Designing a minibinder against a GFA family protein

The target is a GFA family protein: MDLCGSYTGGCLCGAVRFRAIGEPVSVGWCHCSSCRKHTGAPASCFADYNRDNVEYTKGRPAYFQSSPGVMRGFCAVCGSTLTFEEAAATGMLFLHLGSFDDPSSFEPVTSSHAGERLPWMPA

The starting binder is: QSLKEMVEEISREIRQAINAYLNELAEMAKEAGDKEAQKMVKQMYREMMQMHYGMARDMYYMAMEMDEMMAQMQ

Co-folded model of the target and the binder:
């Protein structure tokens, strides 16, 4: 789908680059402890894509299996966290919002694992 | 072929059909210069895909339970 064109992104060092074609399925926050541990940030934010609409234009992430059916992608050169995917969300690729070249293109409208949200997070 | 793998395969076919149909509508709206229609197609895509993934997740867990039960009957 090419209605909105495409959005580009990648890791800090430029070794991994991607292009996301068209609109994300959803954009949202995740407050779970696993996302915190993987990123070192108090919360994560994802643009959720049909994986068929995402292509790597340079390199590819390395992957860490954090639990059965869950793969977390990162740049093997610089460590940037890039992707999340899980078997139960078959065909979905979750792209960390901070990996996009212009993340202001996306507005998060959902929150998952809200009960694990740190109490001092901004309203 | 396991039931889990069948669910994954059917899900891919449905996603491809949604993409093909809505991409055709998006091209028509773009050629017509109809910005409101372009906005509506994007909203339809999000809603249809969100509904699809919710159903697919349920089917995936049911298929996993069925595959495990069938394996235990061996």
């Amino acid at each position: 789908m090419d209605l909105c064109g495409s959005y580009t992104g990648g890791c800090l060092c430029g070794a991994v680059r991607f292009r996301a074609i068209g609109e994300p399925v959803s954009v949202g926050w995740c407050h779970c402890s696993s996302c915190r541990k993987h990123t070192g940030a108090p919360a994560s934010c994802f643009a959720d894509y049909n994986r068929d609409n995402v292509e790597y234009t340079k390199g590819r992430p390395a992957y860490f299996q954090s639990s059965p059916g869950v793969m977390r992608g990162f740049c093997a050169v610089c460590g940037s966290t890039l992707t999340f995917e899980e078997a139960a969300a078959t065909g979905m690729l979750f792209l960390h919002l901070g990996s996009f070249d212009d993340p202001s293109s996306f507005e998060p409208v959902t929150s998952s694992h809200a009960g694990e949200r740190l109490p001092w997070m901004p309203a | 072929q396991s039931l889990k793998e069948m669910v994954e395969e059917i899900s891919r076919e449905i996603r491809q059909a949604i993409n093909a149909y809505l991409n055709e509508l998006a091209e028509m709206a773009k050629e017509a210069g109809d910005k409101e229609a372009q906005k509506m197609v994007k909203q339809m895509y999000r809603e249809m895909m969100q509904m699809h993934y919710g159903m697919a997740r349920d089917m995936y867990y049911m298929a996993m339970e069925m595959d495990e039960m069938m394996a235990q009957m061996q």

Every structure and binding outcome here is a computational prediction, and none comes from an experiment.

Is changing the binder's tyrosine 45 to isoleucine and alanine 56 to phenylalanine an upgrade?

Prediction: No, a large downgrade, with no reliable bound structure. Tyr45 hydrogen-bonds to target Asn53, which isoleucine cannot do, while Ala56 has no steady contact. The lost bond or the added bulk could be responsible.

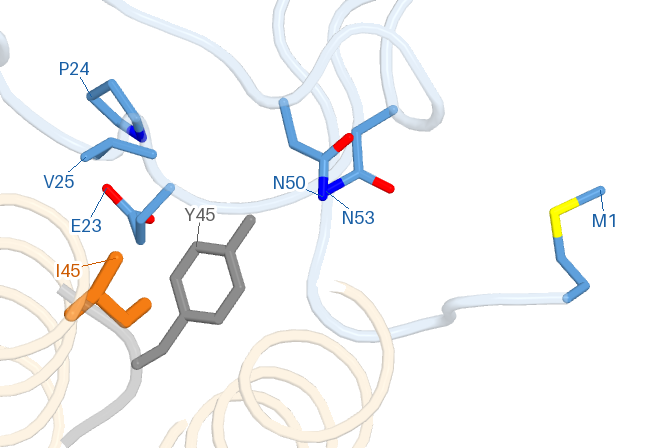
Tyrosine 45 to isoleucine, with the old side chain gray, the new one orange, and target residues including Glu23, Val25 and Asn53 blue. Dashes in these pictures mark polar contacts in a single prediction; the text goes by what most predictions agree on, which may be fewer bonds.

Does changing asparagine 19 to glutamine make the binder hold the target more tightly or more loosely?

Prediction: More tightly, and this mutant becomes the best design so far. Both amides hydrogen-bond to target Asn53. Glutamine is one carbon longer, which may let it reach the same partner with better geometry.

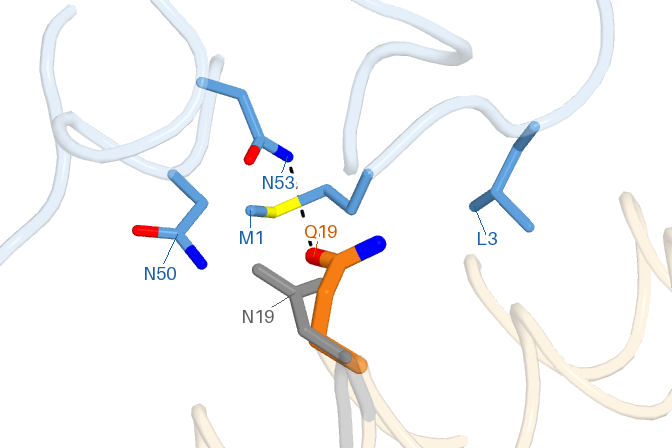
Asparagine 19 to glutamine, beside target Met1, Leu3, Asn50 and Asn53.

What happens to the bound state if we change glutamine 19 back to asparagine and tyrosine 53 to phenylalanine?

Prediction: It is about unaltered, so neither change is kept. Asn19 still bonds to target Asn53. The binder's Phe53 rests against target Val25, Gly91 and Met92 as tyrosine does, but loses the hydrogen bond to the Gly91 backbone. Binder Arg15 gains one to target Asn50. Since asparagine alone fares worse than glutamine, phenylalanine may be making up the difference.

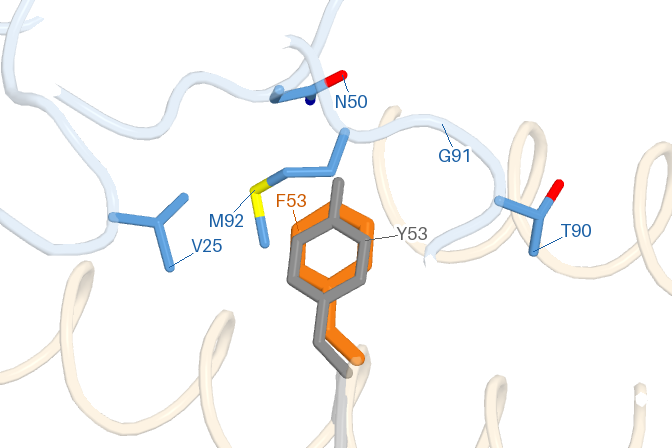
Tyrosine 53 to phenylalanine, beside target Val25, Gly91 and Met92.

Does changing glutamine 38 to phenylalanine and tyrosine 53 to glutamate render the binder less effective?

Prediction: Yes, far less effective, and its placement becomes uncertain. Gln38 only grazes target Cys4, whereas Tyr53 covers target Val25, Gly91 and Met92. Putting a charge on that nonpolar patch is the likelier cause, though the changes are not tested separately.

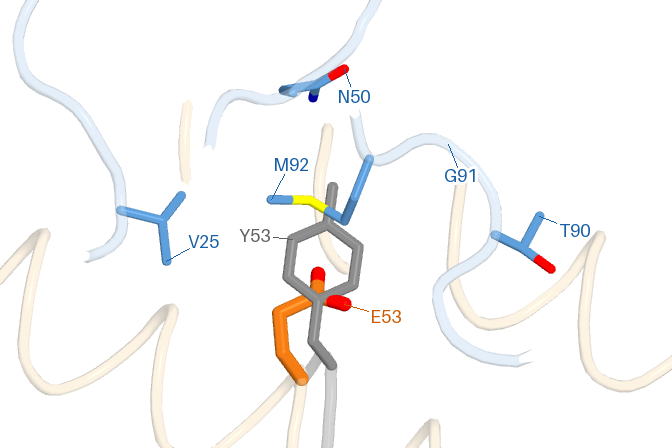
Tyrosine 53 to glutamate, beside target Val25, Gly91 and Met92.

Should we expect changing methionine 49 to leucine to boost binding?

Prediction: No, expect a steep decline. Met49 lies against target Val25 and Asn50, but leucine reaches only Val25. Binder Glu8 gains contact with target Thr90, apparently too little to compensate. This site seems to suit a long, unbranched side chain.

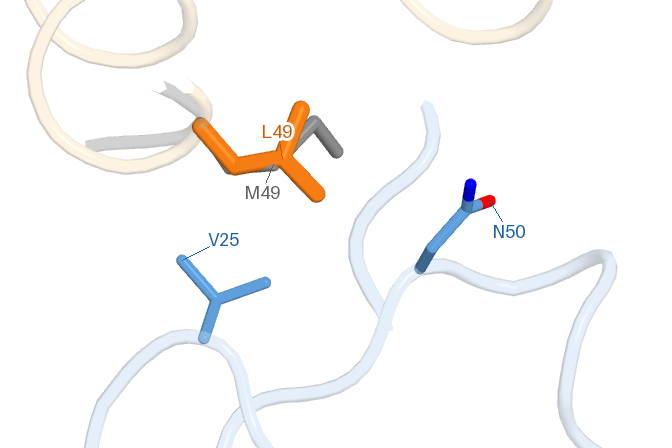
Methionine 49 to leucine, beside target Val25 and Asn50.

Is changing glutamine 19 to leucine an upgrade?

Prediction: No, a large downgrade. Leucine cannot hydrogen-bond to target Asn53 and merely brushes target Met1 and Asn50. The binder's Tyr45 and Tyr53 gain packing, but its Lys42 and Arg46 lose their hold on target Glu23, and its Met49 leaves target Asn50. The amide may help seat the whole binder.

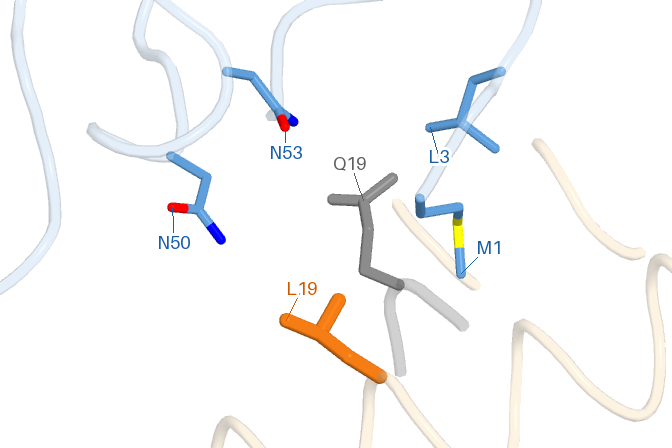
Glutamine 19 to leucine, beside target Met1, Asn50 and Asn53.

With arginine 15 changed to histidine, does the mutant bind more tightly or more loosely than the best design so far?

Prediction: Much more loosely. Arg15 hydrogen-bonds to the backbone of target Thr90, while the shorter histidine bonds to target Asn50. Binder Gln19 also switches from target Asn53 to Asn50, which binder Met49 no longer touches. The new bonds appear to be poor replacements for the old arrangement.

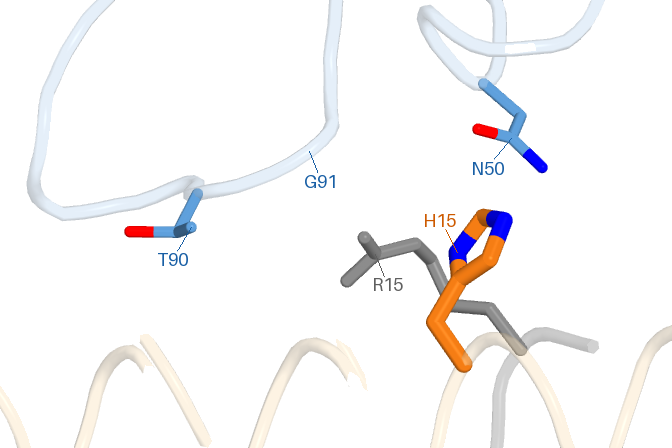
Arginine 15 to histidine, beside target Asn50, Thr90 and Gly91.

How does changing glutamine 19 to valine affect the bound state?

Prediction: It is destabilised. Valine settles against target Met1, and binder Tyr45 picks up target Val25, but the hydrogen bond to target Asn53 is gone. Again, nonpolar contact seems unable to replace the amide.

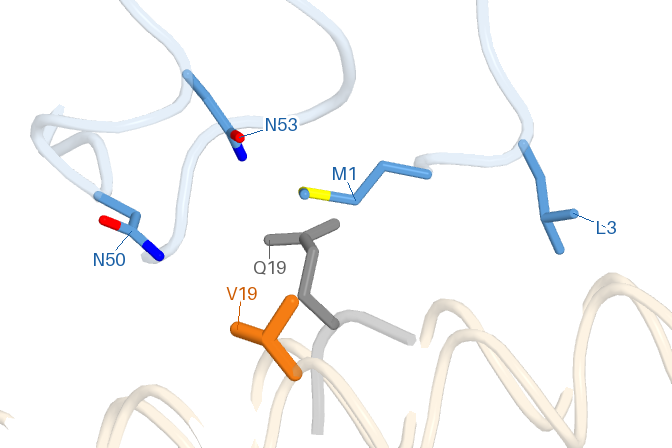
Glutamine 19 to valine, beside target Met1, Asn50 and Asn53.

Does changing tyrosine 61 to methionine make the binder less effective?

Prediction: No, about equally effective, and Tyr61 stays. Its ring leans on target Ala88, which methionine hardly reaches, suggesting that this contact contributes little.

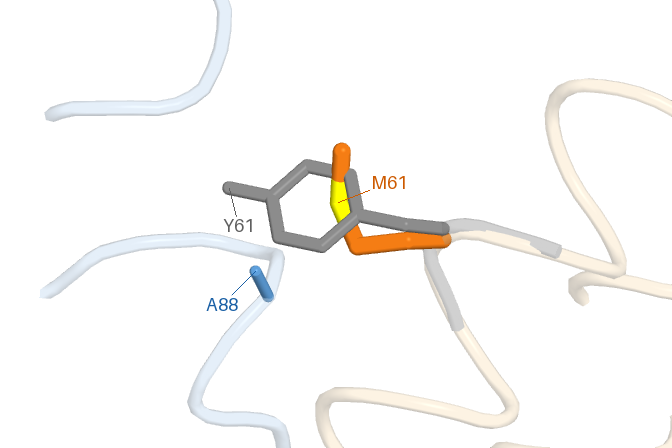
Tyrosine 61 to methionine, beside target Ala88.

Should we expect changing glutamine 19 to methionine and leucine 22 to glutamate to boost binding?

Prediction: No, expect a sharp decline, with no dependable bound arrangement. Methionine lacks the amide that bonds to target Asn53, and glutamate brings a charge where Leu22 skims the target's nonpolar Leu3. Either could do the damage.

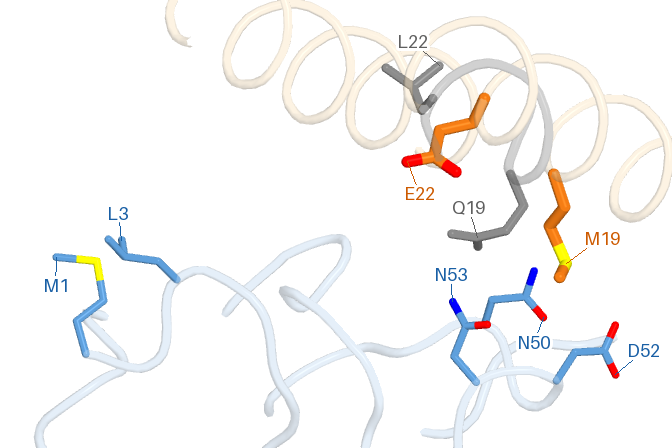
Glutamine 19 to methionine and leucine 22 to glutamate, beside target Met1, Leu3, Asp52 and Asn53.

Is changing tyrosine 45 to leucine and arginine 46 to glutamine an upgrade?

Prediction: No, a large downgrade, and the mutant cannot be placed with confidence. In the best design so far, Tyr45 touches target Leu3 and Glu23 and bonds to target Asn53, while Arg46 forms a salt bridge with that same Glu23. Ring, hydroxyl and positive charge disappear together, so we cannot apportion the loss.

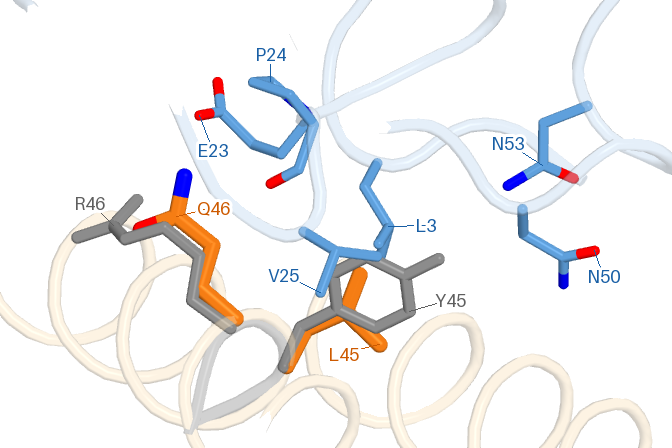
Tyrosine 45 to leucine and arginine 46 to glutamine, laid onto the earlier design's pose beside target Leu3, Glu23 and Asn53.

If we change tyrosine 53 to phenylalanine and alanine 56 to valine, is binding tighter or looser?

Prediction: Tighter, and both changes are carried forward. Phe53 gives up the bond to the target's Gly91 backbone but keeps the packing against Val25, Gly91 and Met92 and adds Ala89. Val56 also meets target Ala89, where alanine has no steady contact. Binder Arg15 moves its hydrogen bond from target Thr90 to Asn50, while binder Glu8 and Ser11 engage Thr90. Together, the changes plausibly cover the nonpolar patch more fully.

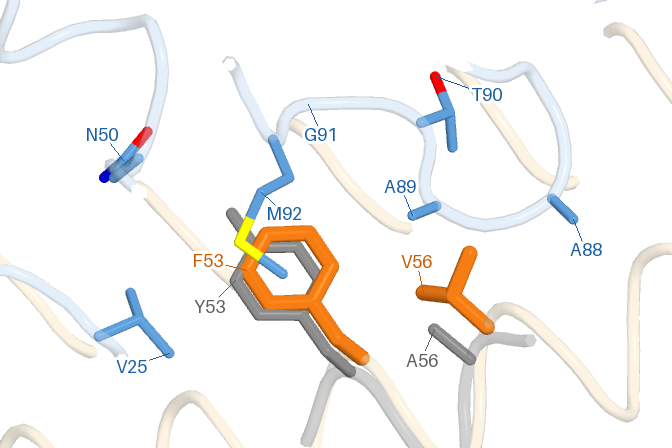
Tyrosine 53 to phenylalanine and alanine 56 to valine, beside target Val25, Ala89, Gly91 and Met92.

How would you characterise the impact of changing leucine 22 to phenylalanine and lysine 30 to valine?

Prediction: The bound state is stabilised, making this the best design so far. Position 22 has no steady target contact before or after, Val30 gains only a glancing touch on target Cys4, and binder Ser11 loses its bond to the target's Thr90 backbone. These contacts do not explain the gain.

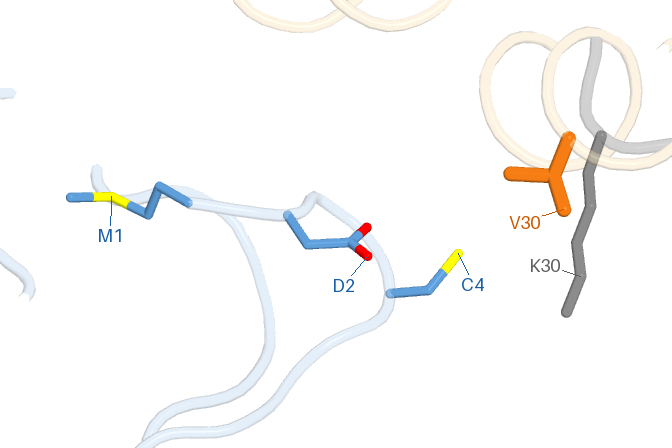
Lysine 30 to valine, beside target Met1, Asp2 and Cys4.

Does changing phenylalanine 22 to tryptophan and valine 56 to isoleucine render the binder less effective?

Prediction: Yes, less effective. Neither ring at position 22 steadily touches the target. Val56 now only brushes target Ala88, Ala89 and Thr90, and isoleucine drops Ala89. Binder Arg57 loses a backbone hydrogen bond with target Ala88, although binder Ser11 and Lys42 gain polar contacts. Extra bulk at either site may shift the helices.

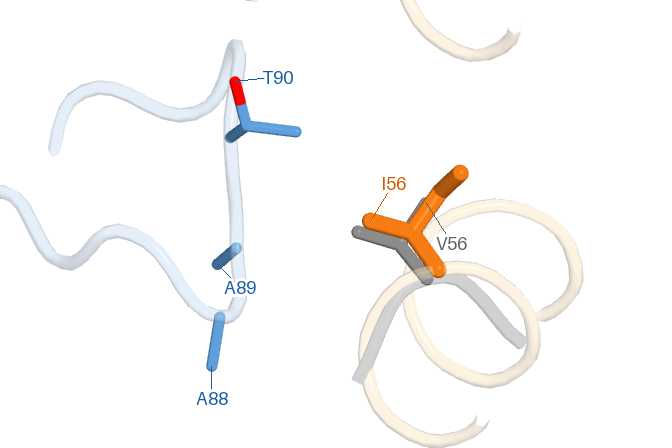
Valine 56 to isoleucine, beside target Ala88, Ala89 and Thr90.

In this newer background, should we expect changing methionine 49 to leucine to boost binding?

Prediction: No, expect another steep decline. Leucine again keeps target Val25 and loses Asn50. Despite gains elsewhere, binder Arg15 also stops packing against target Asn50, as do binder Lys42 and Tyr45 against target Glu23. The repeat strengthens the inference that methionine's reach matters.

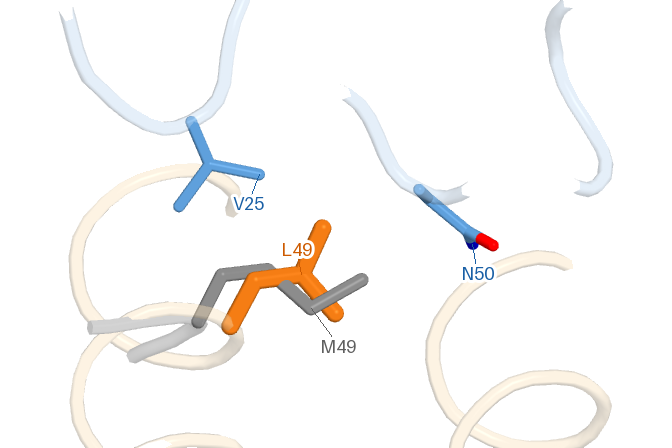
Methionine 49 to leucine, beside target Val25 and Asn50.

Is changing alanine 26 to serine and tyrosine 45 to proline an upgrade?

Prediction: No, a large downgrade, leaving no trustworthy model of the complex. Ala26 sits against target Leu3, and Tyr45 against target Glu23. Serine makes a nonpolar contact polar, while proline removes the ring and tends to break helices, so both may contribute.

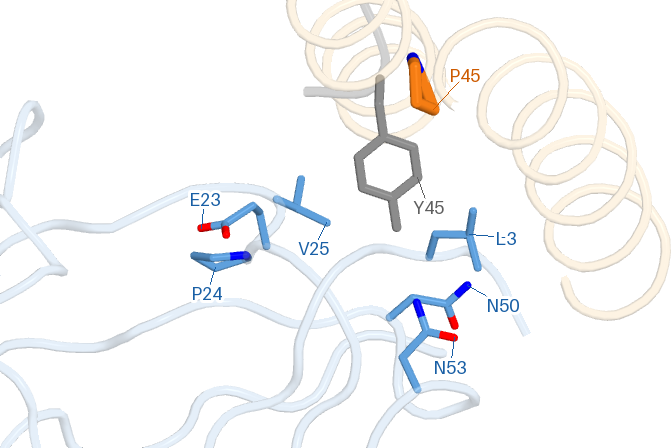
Tyrosine 45 to proline, beside target Leu3, Glu23 and Asn53.

The best design overall, predicted to bind far better than the start, carries asparagine 19 to glutamine, leucine 22 to phenylalanine, lysine 30 to valine, tyrosine 53 to phenylalanine and alanine 56 to valine.

Its sequence is: QSLKEMVEEISREIRQAIQAYFNELAEMAVEAGDKEAQKMVKQMYREMMQMHFGMVRDMYYMAMEMDEMMAQMQ

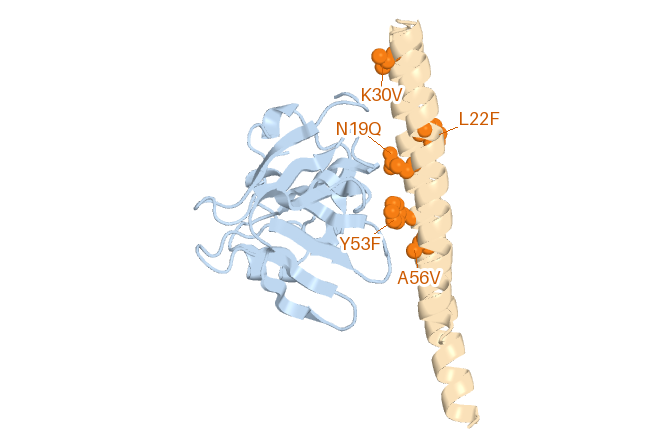
The final complex, with the target pale blue, the binder pale orange and side chains that differ from the start as orange spheres.

So what does this target want? On the binder's first helix, the predictions favor long polar side chains: Gln19 to hydrogen-bond with target Asn50 and Asn53, and Arg15 to bond with target Asn50 and form a salt bridge with target Asp52. On the second, they favor flexible Met49 across target Val25 and Asn50, and aromatic Phe53, paired with compact Val56, at the patch of target Val25, Ala89, Gly91 and Met92. Tyr45 and positively charged Arg46 seem worth keeping against target Glu23, though neither is changed alone. The binder's Gln50 bonds to the target's Val25 backbone and its Arg57 pairs with target Glu86, but their importance is untested. Phe22 and Val30 are favored as a pair for unclear reasons, and position 61 tolerates methionine.

The predictions argue against nonpolar residues at binder position 19, histidine at 15 and leucine at 49. More tentatively, since the evidence comes from paired changes, they discourage a negative charge at 22 or 53, side chains larger than valine at 56, and replacing the tyrosine at 45.